Student: The target is an Asp23/Gls24 family envelope stress response protein: MSAKVTNQYGNIEIDNQVIAQVVYRAAMESYGLVGLAYKSKGIVELLKGENATKGVRVEEVEEDAIAIELYVIIQYGTNISTVANNIIDRVKYVVEKMTGVRVTRIDINVQGIRVK

The starting nanobody, numbered sequentially, is: QVQLVESGGGSVQAGGSLRLSCVASGDISDIVILGWFRQAPGKEREGVAALFLLVDLPYYADSVKGRFTVSLDNAKNTVYLQMNSLKPEDTALYYCAAVATTRGSGGGYDRTAYWGQGTQVTVSA

Structure prediction before any mutation:
């Protein structure tokens, strides 16, 4: 999926990889989030750099609406529900404001708790 | 209601550098993306670099990554494109572009793209 702005002077398209990067950056602004995770064969890996978007899944629900799944590692000693809600609020605001696409659902899938 | 004015284009030999400037004015409070596109004759306009302002995220096309740097001076409402190690294939008309997003009626969002007039960059072998 890509977000598109069209007028008499041309088009600007925001592709899915950029949307995933925006999601990642917005999520990481939330206190208590250690990072995004990827789970393969029962092993959870904390994602870094350009691989961080593997922890973001964007699904087209309707022509102008998406759903987002995030796979996260949360800092020990934080309230998981509060951290998740803050991520949801920030990600929804940033994505809708920057792309103009409605975000109908954000699922936070906690993959682990960092004790360090 | 947003005006974008580019400057800094010109001719340079391959390997040289140029810095483009784009001054944004008008109703700029709703701008969320500010960046640079280019169009060579007979080719489609392509994105070069942008700043995603709400998350302070720079983006670069693969063809310019490592050579070009986009930056913003908030005090002057000016976005810059520093172009180093220029190649003949970088020859193009460079446009400043902005995307503004506002709350539309009916609960959706209205997005508007603004474009500058362009500034020519010519890189000779």

Tutor: Every structure and outcome here is a computed prediction rather than a measurement.

Student: The first candidate is R111K, in CDR3. What does the arginine touch, and how does lysine fare?

Tutor: R111 hydrogen-bonds to the backbone of target K4 and T99 and rests against V5, T99 and G100. The mutation is predicted to be tolerated, leaving the parent unchanged. Lysine keeps everything except the T99 contacts, so those seem dispensable here.

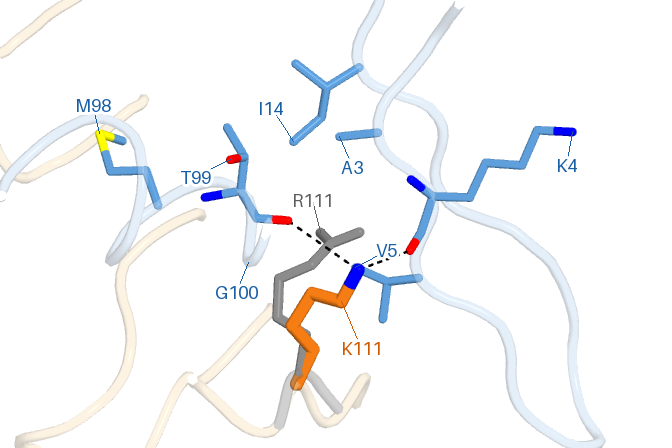
R111K (old side chain gray, new orange) beside target K4, V5, T99 and G100 (blue). Dashes in these pictures mark polar contacts in a single prediction; the discussion ignores those that don't recur across predictions.

Student: What about F52W/L57F/Y109F/A113V?

Tutor: In CDR2, F52 meets target I14, V18 and M98, and L57 meets Q21 and R25. In CDR3, Y109 touches target E96, and A113's backbone bonds to N7. The combination is predicted to be damaging. The pose shifts and the N7 bond disappears, although W52 and F109 reach more of the target. No single mutation can be blamed.

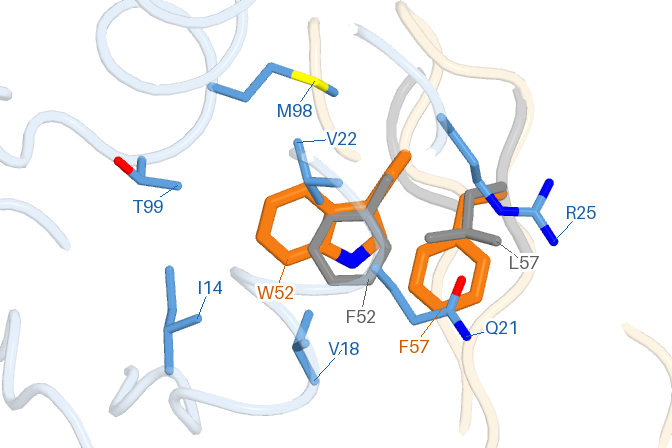
F52W and L57F with target I14, V18, Q21, R25 and M98.

Student: And L54T, in CDR2?

Tutor: L54 nestles against target V94, K97 and M98, its backbone hydrogen-bonded to R90. Threonine is predicted to be severely damaging. Only the M98 contact survives, probably because this short, polar side chain cannot fill a largely hydrophobic site.

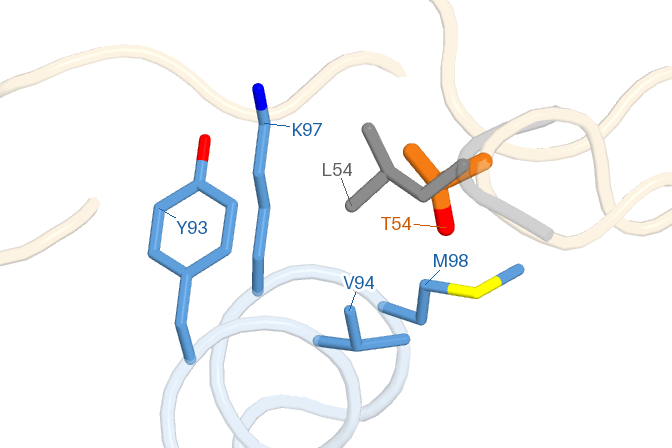
L54T with target V94, K97 and M98.

Student: How does L54K do against that same patch?

Tutor: It is predicted to be damaging, though less so. Lysine retains target K97 and M98 but loses V94 and the R90 bond. Its long carbon chain may partly imitate leucine, while bringing a positive charge near K97.

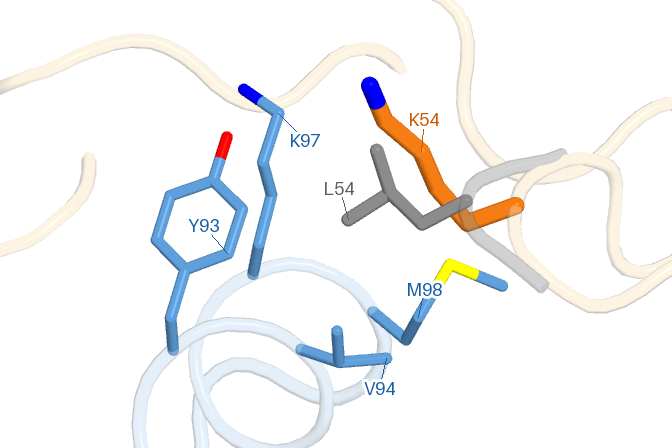
L54K with target V94, K97 and M98.

Student: Next door, what happens with V55I?

Tutor: V55 contacts target R25, A26 and V94, and its backbone bonds to R25. The prediction is that isoleucine is damaging. It trades V94 for V22, and the backbones at binder positions 55 and 56 both lose their R25 bonds. The extra methyl group may nudge the loop out of place.

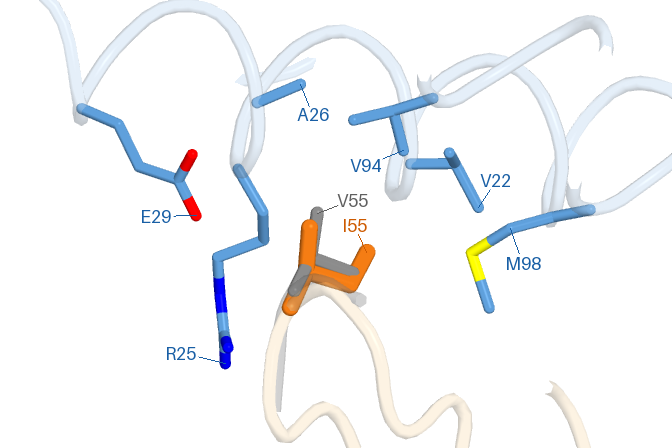
V55I with target V22, R25, A26 and V94.

Student: What of V32Y/L54A/A97M/R111Y?

Tutor: V32, in CDR1, leans on target K97 and M98, and binder A97 grazes target I12. L54 holds the V94 patch, and R111 lies by V5 and T99. This candidate is predicted to be severely damaging. No reliable binding arrangement emerges, so there are no new contacts to interpret, though shortening L54 is a plausible contributor.

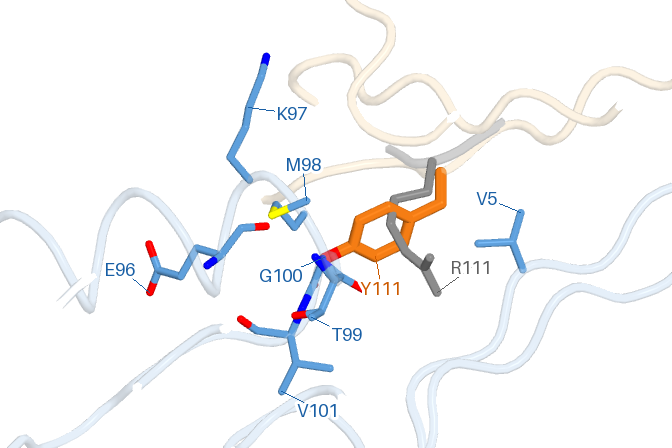
R111Y, overlaid on the parent's pose, near target V5, T99 and G100.

Student: And F52W alone?

Tutor: Replacing the phenylalanine among target I14, V18 and M98 is predicted to be severely damaging. Tryptophan keeps those neighbors and adds V22, while binder W115 gains a bond to target N7. The contacts don't explain the result; the larger ring may simply fit poorly.

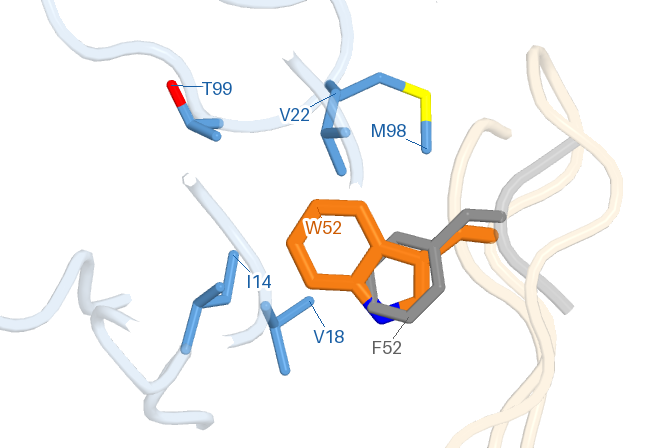
F52W with target I14, V18, V22 and M98.

Student: How about I28T/V32A/T101W/Y109R?

Tutor: I28 has no lasting target contact. V32 touches target K97 and M98, T101 hydrogen-bonds with K97, and Y109 meets E96. Together, the mutations are predicted to be damaging. R109 forms a salt bridge with target E96, but A32 and W101 both leave K97, and binder R111 loses target T99 and G100. Those losses may outweigh the new charge pair.

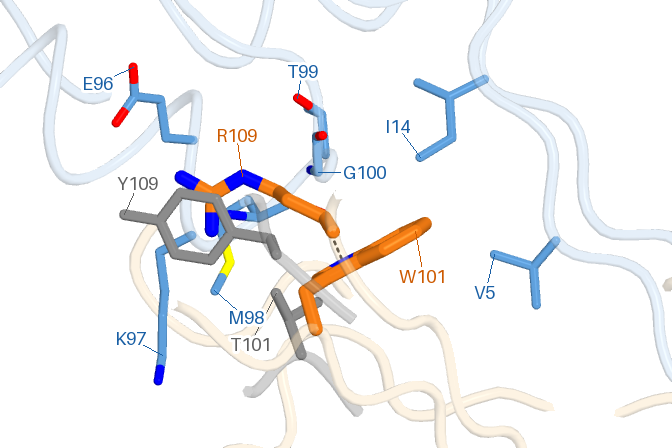
T101W and Y109R with target E96, K97, M98, T99 and G100.

Student: What does R111L do?

Tutor: It removes the arginine that bonds to the backbone of target K4 and T99. This is predicted to be advantageous, and the candidate becomes the parent. Leucine keeps contact with target V5 and T99 without those bonds. A compact hydrophobic group may suit that surface, sparing the cost of pulling a charge from water.

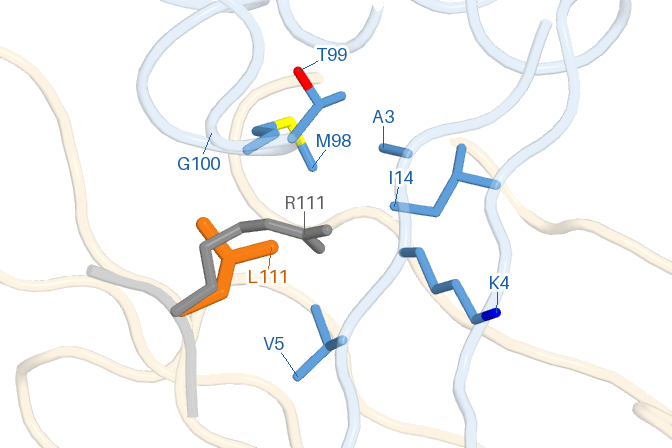
R111L with target K4, V5, T99 and G100.

Student: From that parent, what about Y109S?

Tutor: Y109 now lies against target E96 and K97. Serine is predicted to be damaging. It bonds to the E96 backbone and still touches K97, but binder T101 loses its bond to the K97 backbone, and binder V99 leaves target I12. The ring probably supplies packing that steadies CDR3.

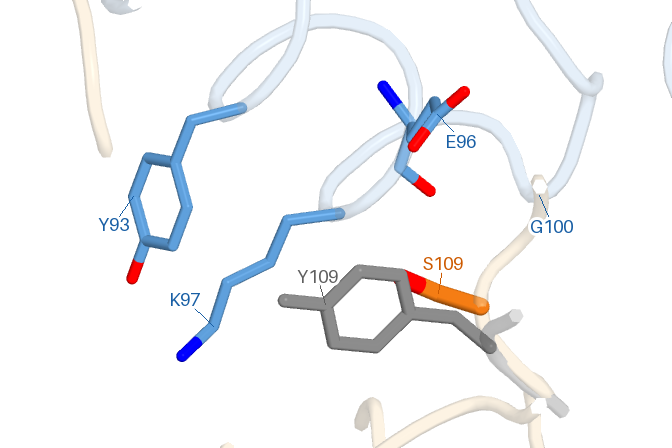
Y109S with target Y93, E96 and K97.

Student: And I33R/L57V/Y109D/L111A?

Tutor: I33 brushes target I14 and M98, L57 meets Q21, V22 and R25, Y109 covers E96 and K97, and L111 touches V5 and T99. The set is predicted to be severely damaging, and the model finds no dependable placement. Shrinking hydrophobic side chains while adding charges could be responsible, but the effects cannot be separated.

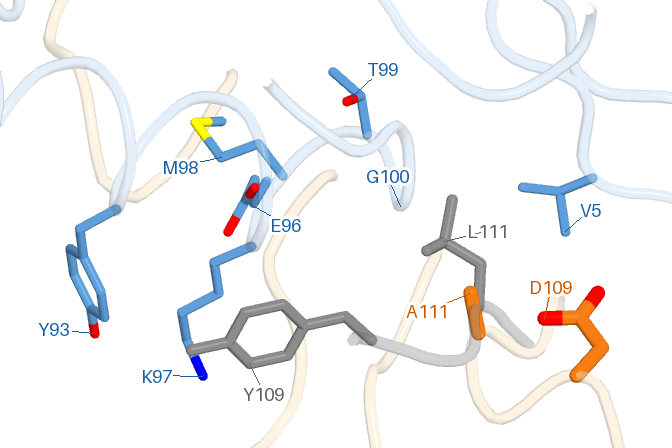
L111A and Y109D, overlaid on the parent's pose, near target V5, E96, K97 and T99.

Student: What happens with T101S?

Tutor: T101 touches target K97 and hydrogen-bonds to its backbone. Serine is predicted to be advantageous, so it joins R111L in the parent. It keeps both interactions and adds a bond from its own backbone to K97. Binder L111 also reaches target G100, and binder V99 moves from target I12 to V5. Dropping the methyl group may let the loop settle while preserving the hydroxyl.

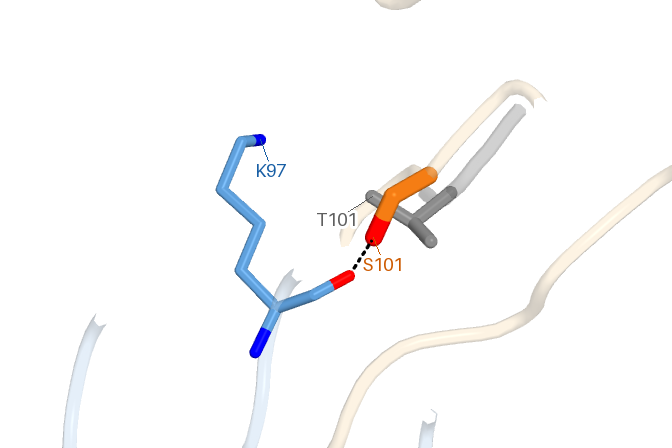
T101S beside target K97.

Student: And L111Y?

Tutor: L111 sits against target V5, T99 and G100. Tyrosine there is predicted to be severely damaging, despite adding contacts and bonding to the target backbone from K97 through G100. Those contacts offer no explanation. Perhaps a rigid ring fits badly where leucine, lysine and arginine can adapt.

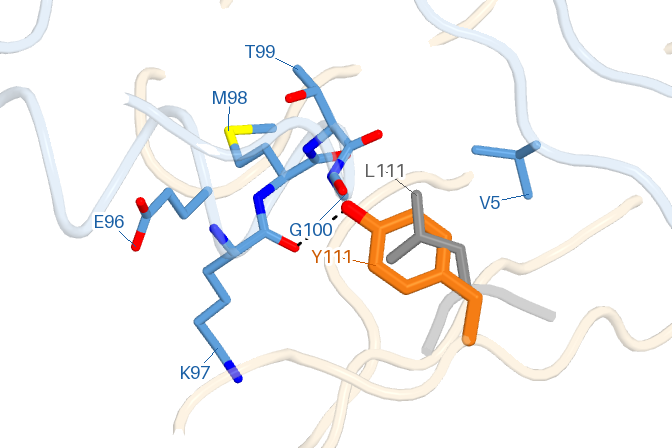
L111Y with target V5, K97, M98, T99 and G100.

Student: What about D56Y/L57F/V99I/Y109D?

Tutor: D56's backbone bonds to target R25, L57 meets Q21 and R25, V99 touches V5, and Y109 covers E96 and K97. This combination is predicted to be damaging. The backbone bonds from binder positions 55 and 56 to R25 vanish. D109 forms a salt bridge with target K97 but sits near the negatively charged E96. Either the lost bonds or the repulsion could contribute.

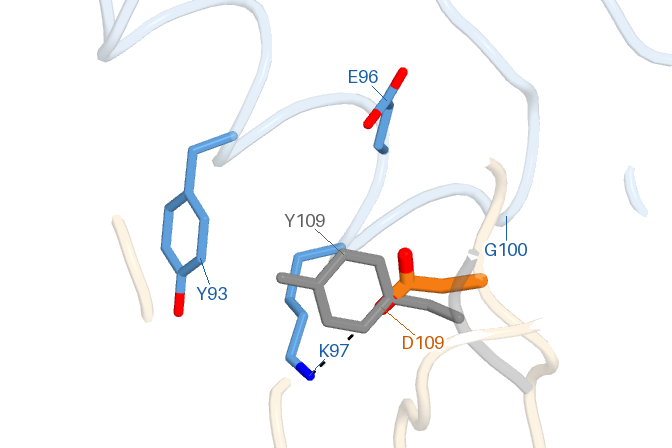
Y109D with target E96 and K97.

Student: How does D56N fare?

Tutor: D56 engages target R25 through its backbone. Asparagine is predicted to be tolerated, and the parent stays. The bond persists, suggesting that the negative charge matters little.

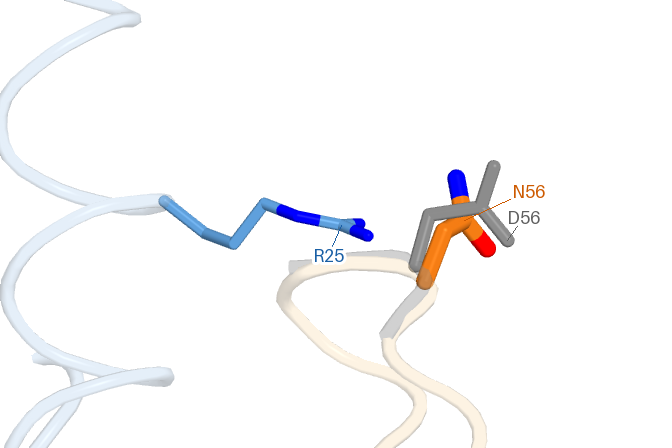
D56N beside target R25.

Student: And L57F by itself?

Tutor: L57 rests on target Q21 and R25. Phenylalanine is predicted to be tolerated, without displacing the parent. It adds target V22, while binder V55 loses its R25 bond, so gain and loss may cancel.

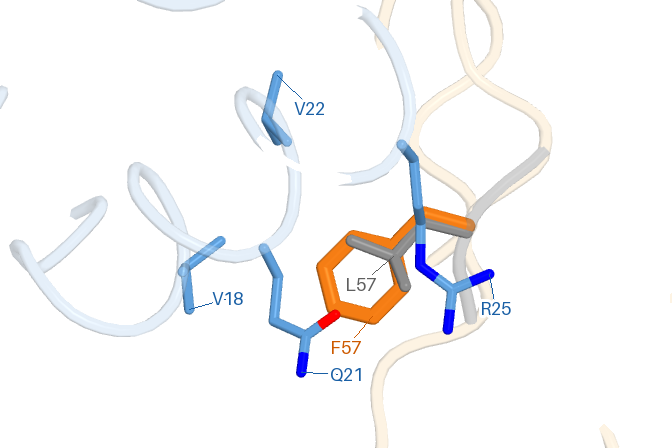
L57F with target Q21, V22 and R25.

Student: What about L57F/V99R/L111R/A113D?

Tutor: L57 meets target Q21 and R25, V99 touches V5, L111 contacts V5, T99 and G100, and A113's backbone bonds to N7. The set is predicted to be advantageous and becomes the parent. F57 adds target V22. R99 bonds to the target backbone at I12, M98 and T99, R111 at T99 and G100, and D113 at I12. The nanobody framework gains target M1, A3 and V5, while F52 loses target I14 and V55 loses V22 and its R25 bond. The new hydrogen-bond network may explain the improvement, but no mutation earns individual credit.

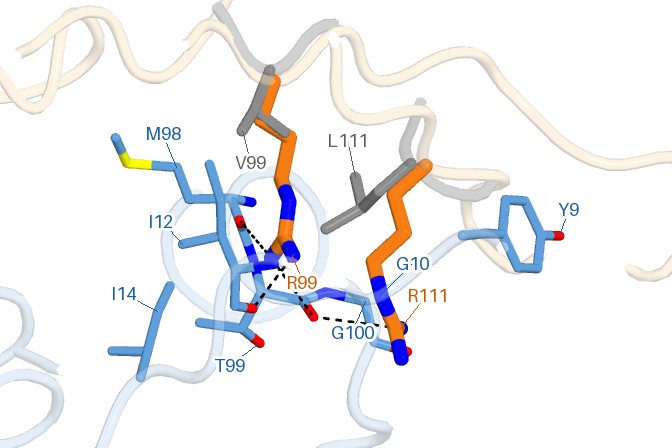
L111R and V99R with target I12, M98, T99 and G100.

Student: Which design is best overall?

Tutor: That last candidate, predicted to be far better than the start, with a confidently modelled interface. It carries L57F/V99R/T101S/A113D, with position 111 back to arginine: QVQLVESGGGSVQAGGSLRLSCVASGDISDIVILGWFRQAPGKEREGVAALFLLVDFPYYADSVKGRFTVSLDNAKNTVYLQMNSLKPEDTALYYCAARASTRGSGGGYDRTDYWGQGTQVTVSA

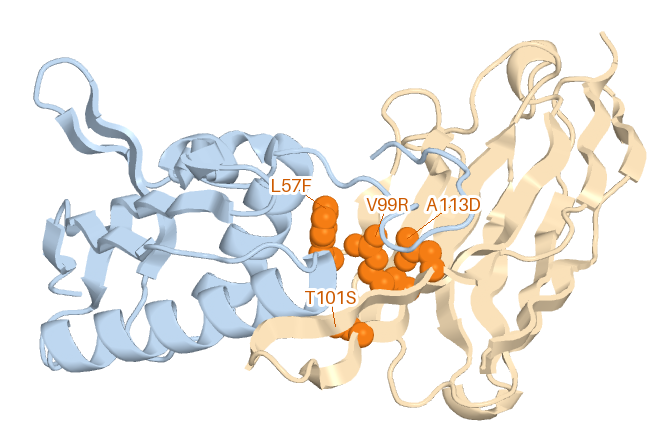
The final complex, target pale blue and binder pale orange, with side chains that differ from the start as orange spheres.

Student: So what does this target want from a binder?

Tutor: The predictions favor a closely fitted hydrophobic CDR2 against the target's helices: F52 at V18 and M98, L54 at V94, K97 and M98, and V55 at R25, A26 and V94. Position 56 takes aspartate or asparagine, and 57 leucine or phenylalanine.

In CDR3, they favor a small hydroxyl side chain at 101 beside target K97, and tyrosine at 109 over E96 and K97. Leucine at 111 improves the starting design, but the best design combines R111 with R99 and D113, bonding to the target backbone around I12 and M98 to G100.

They disfavor extra bulk at 52 or 55, polar replacements at 54, serine at 109 and tyrosine at 111. Added contacts alone do not ensure better predicted binding.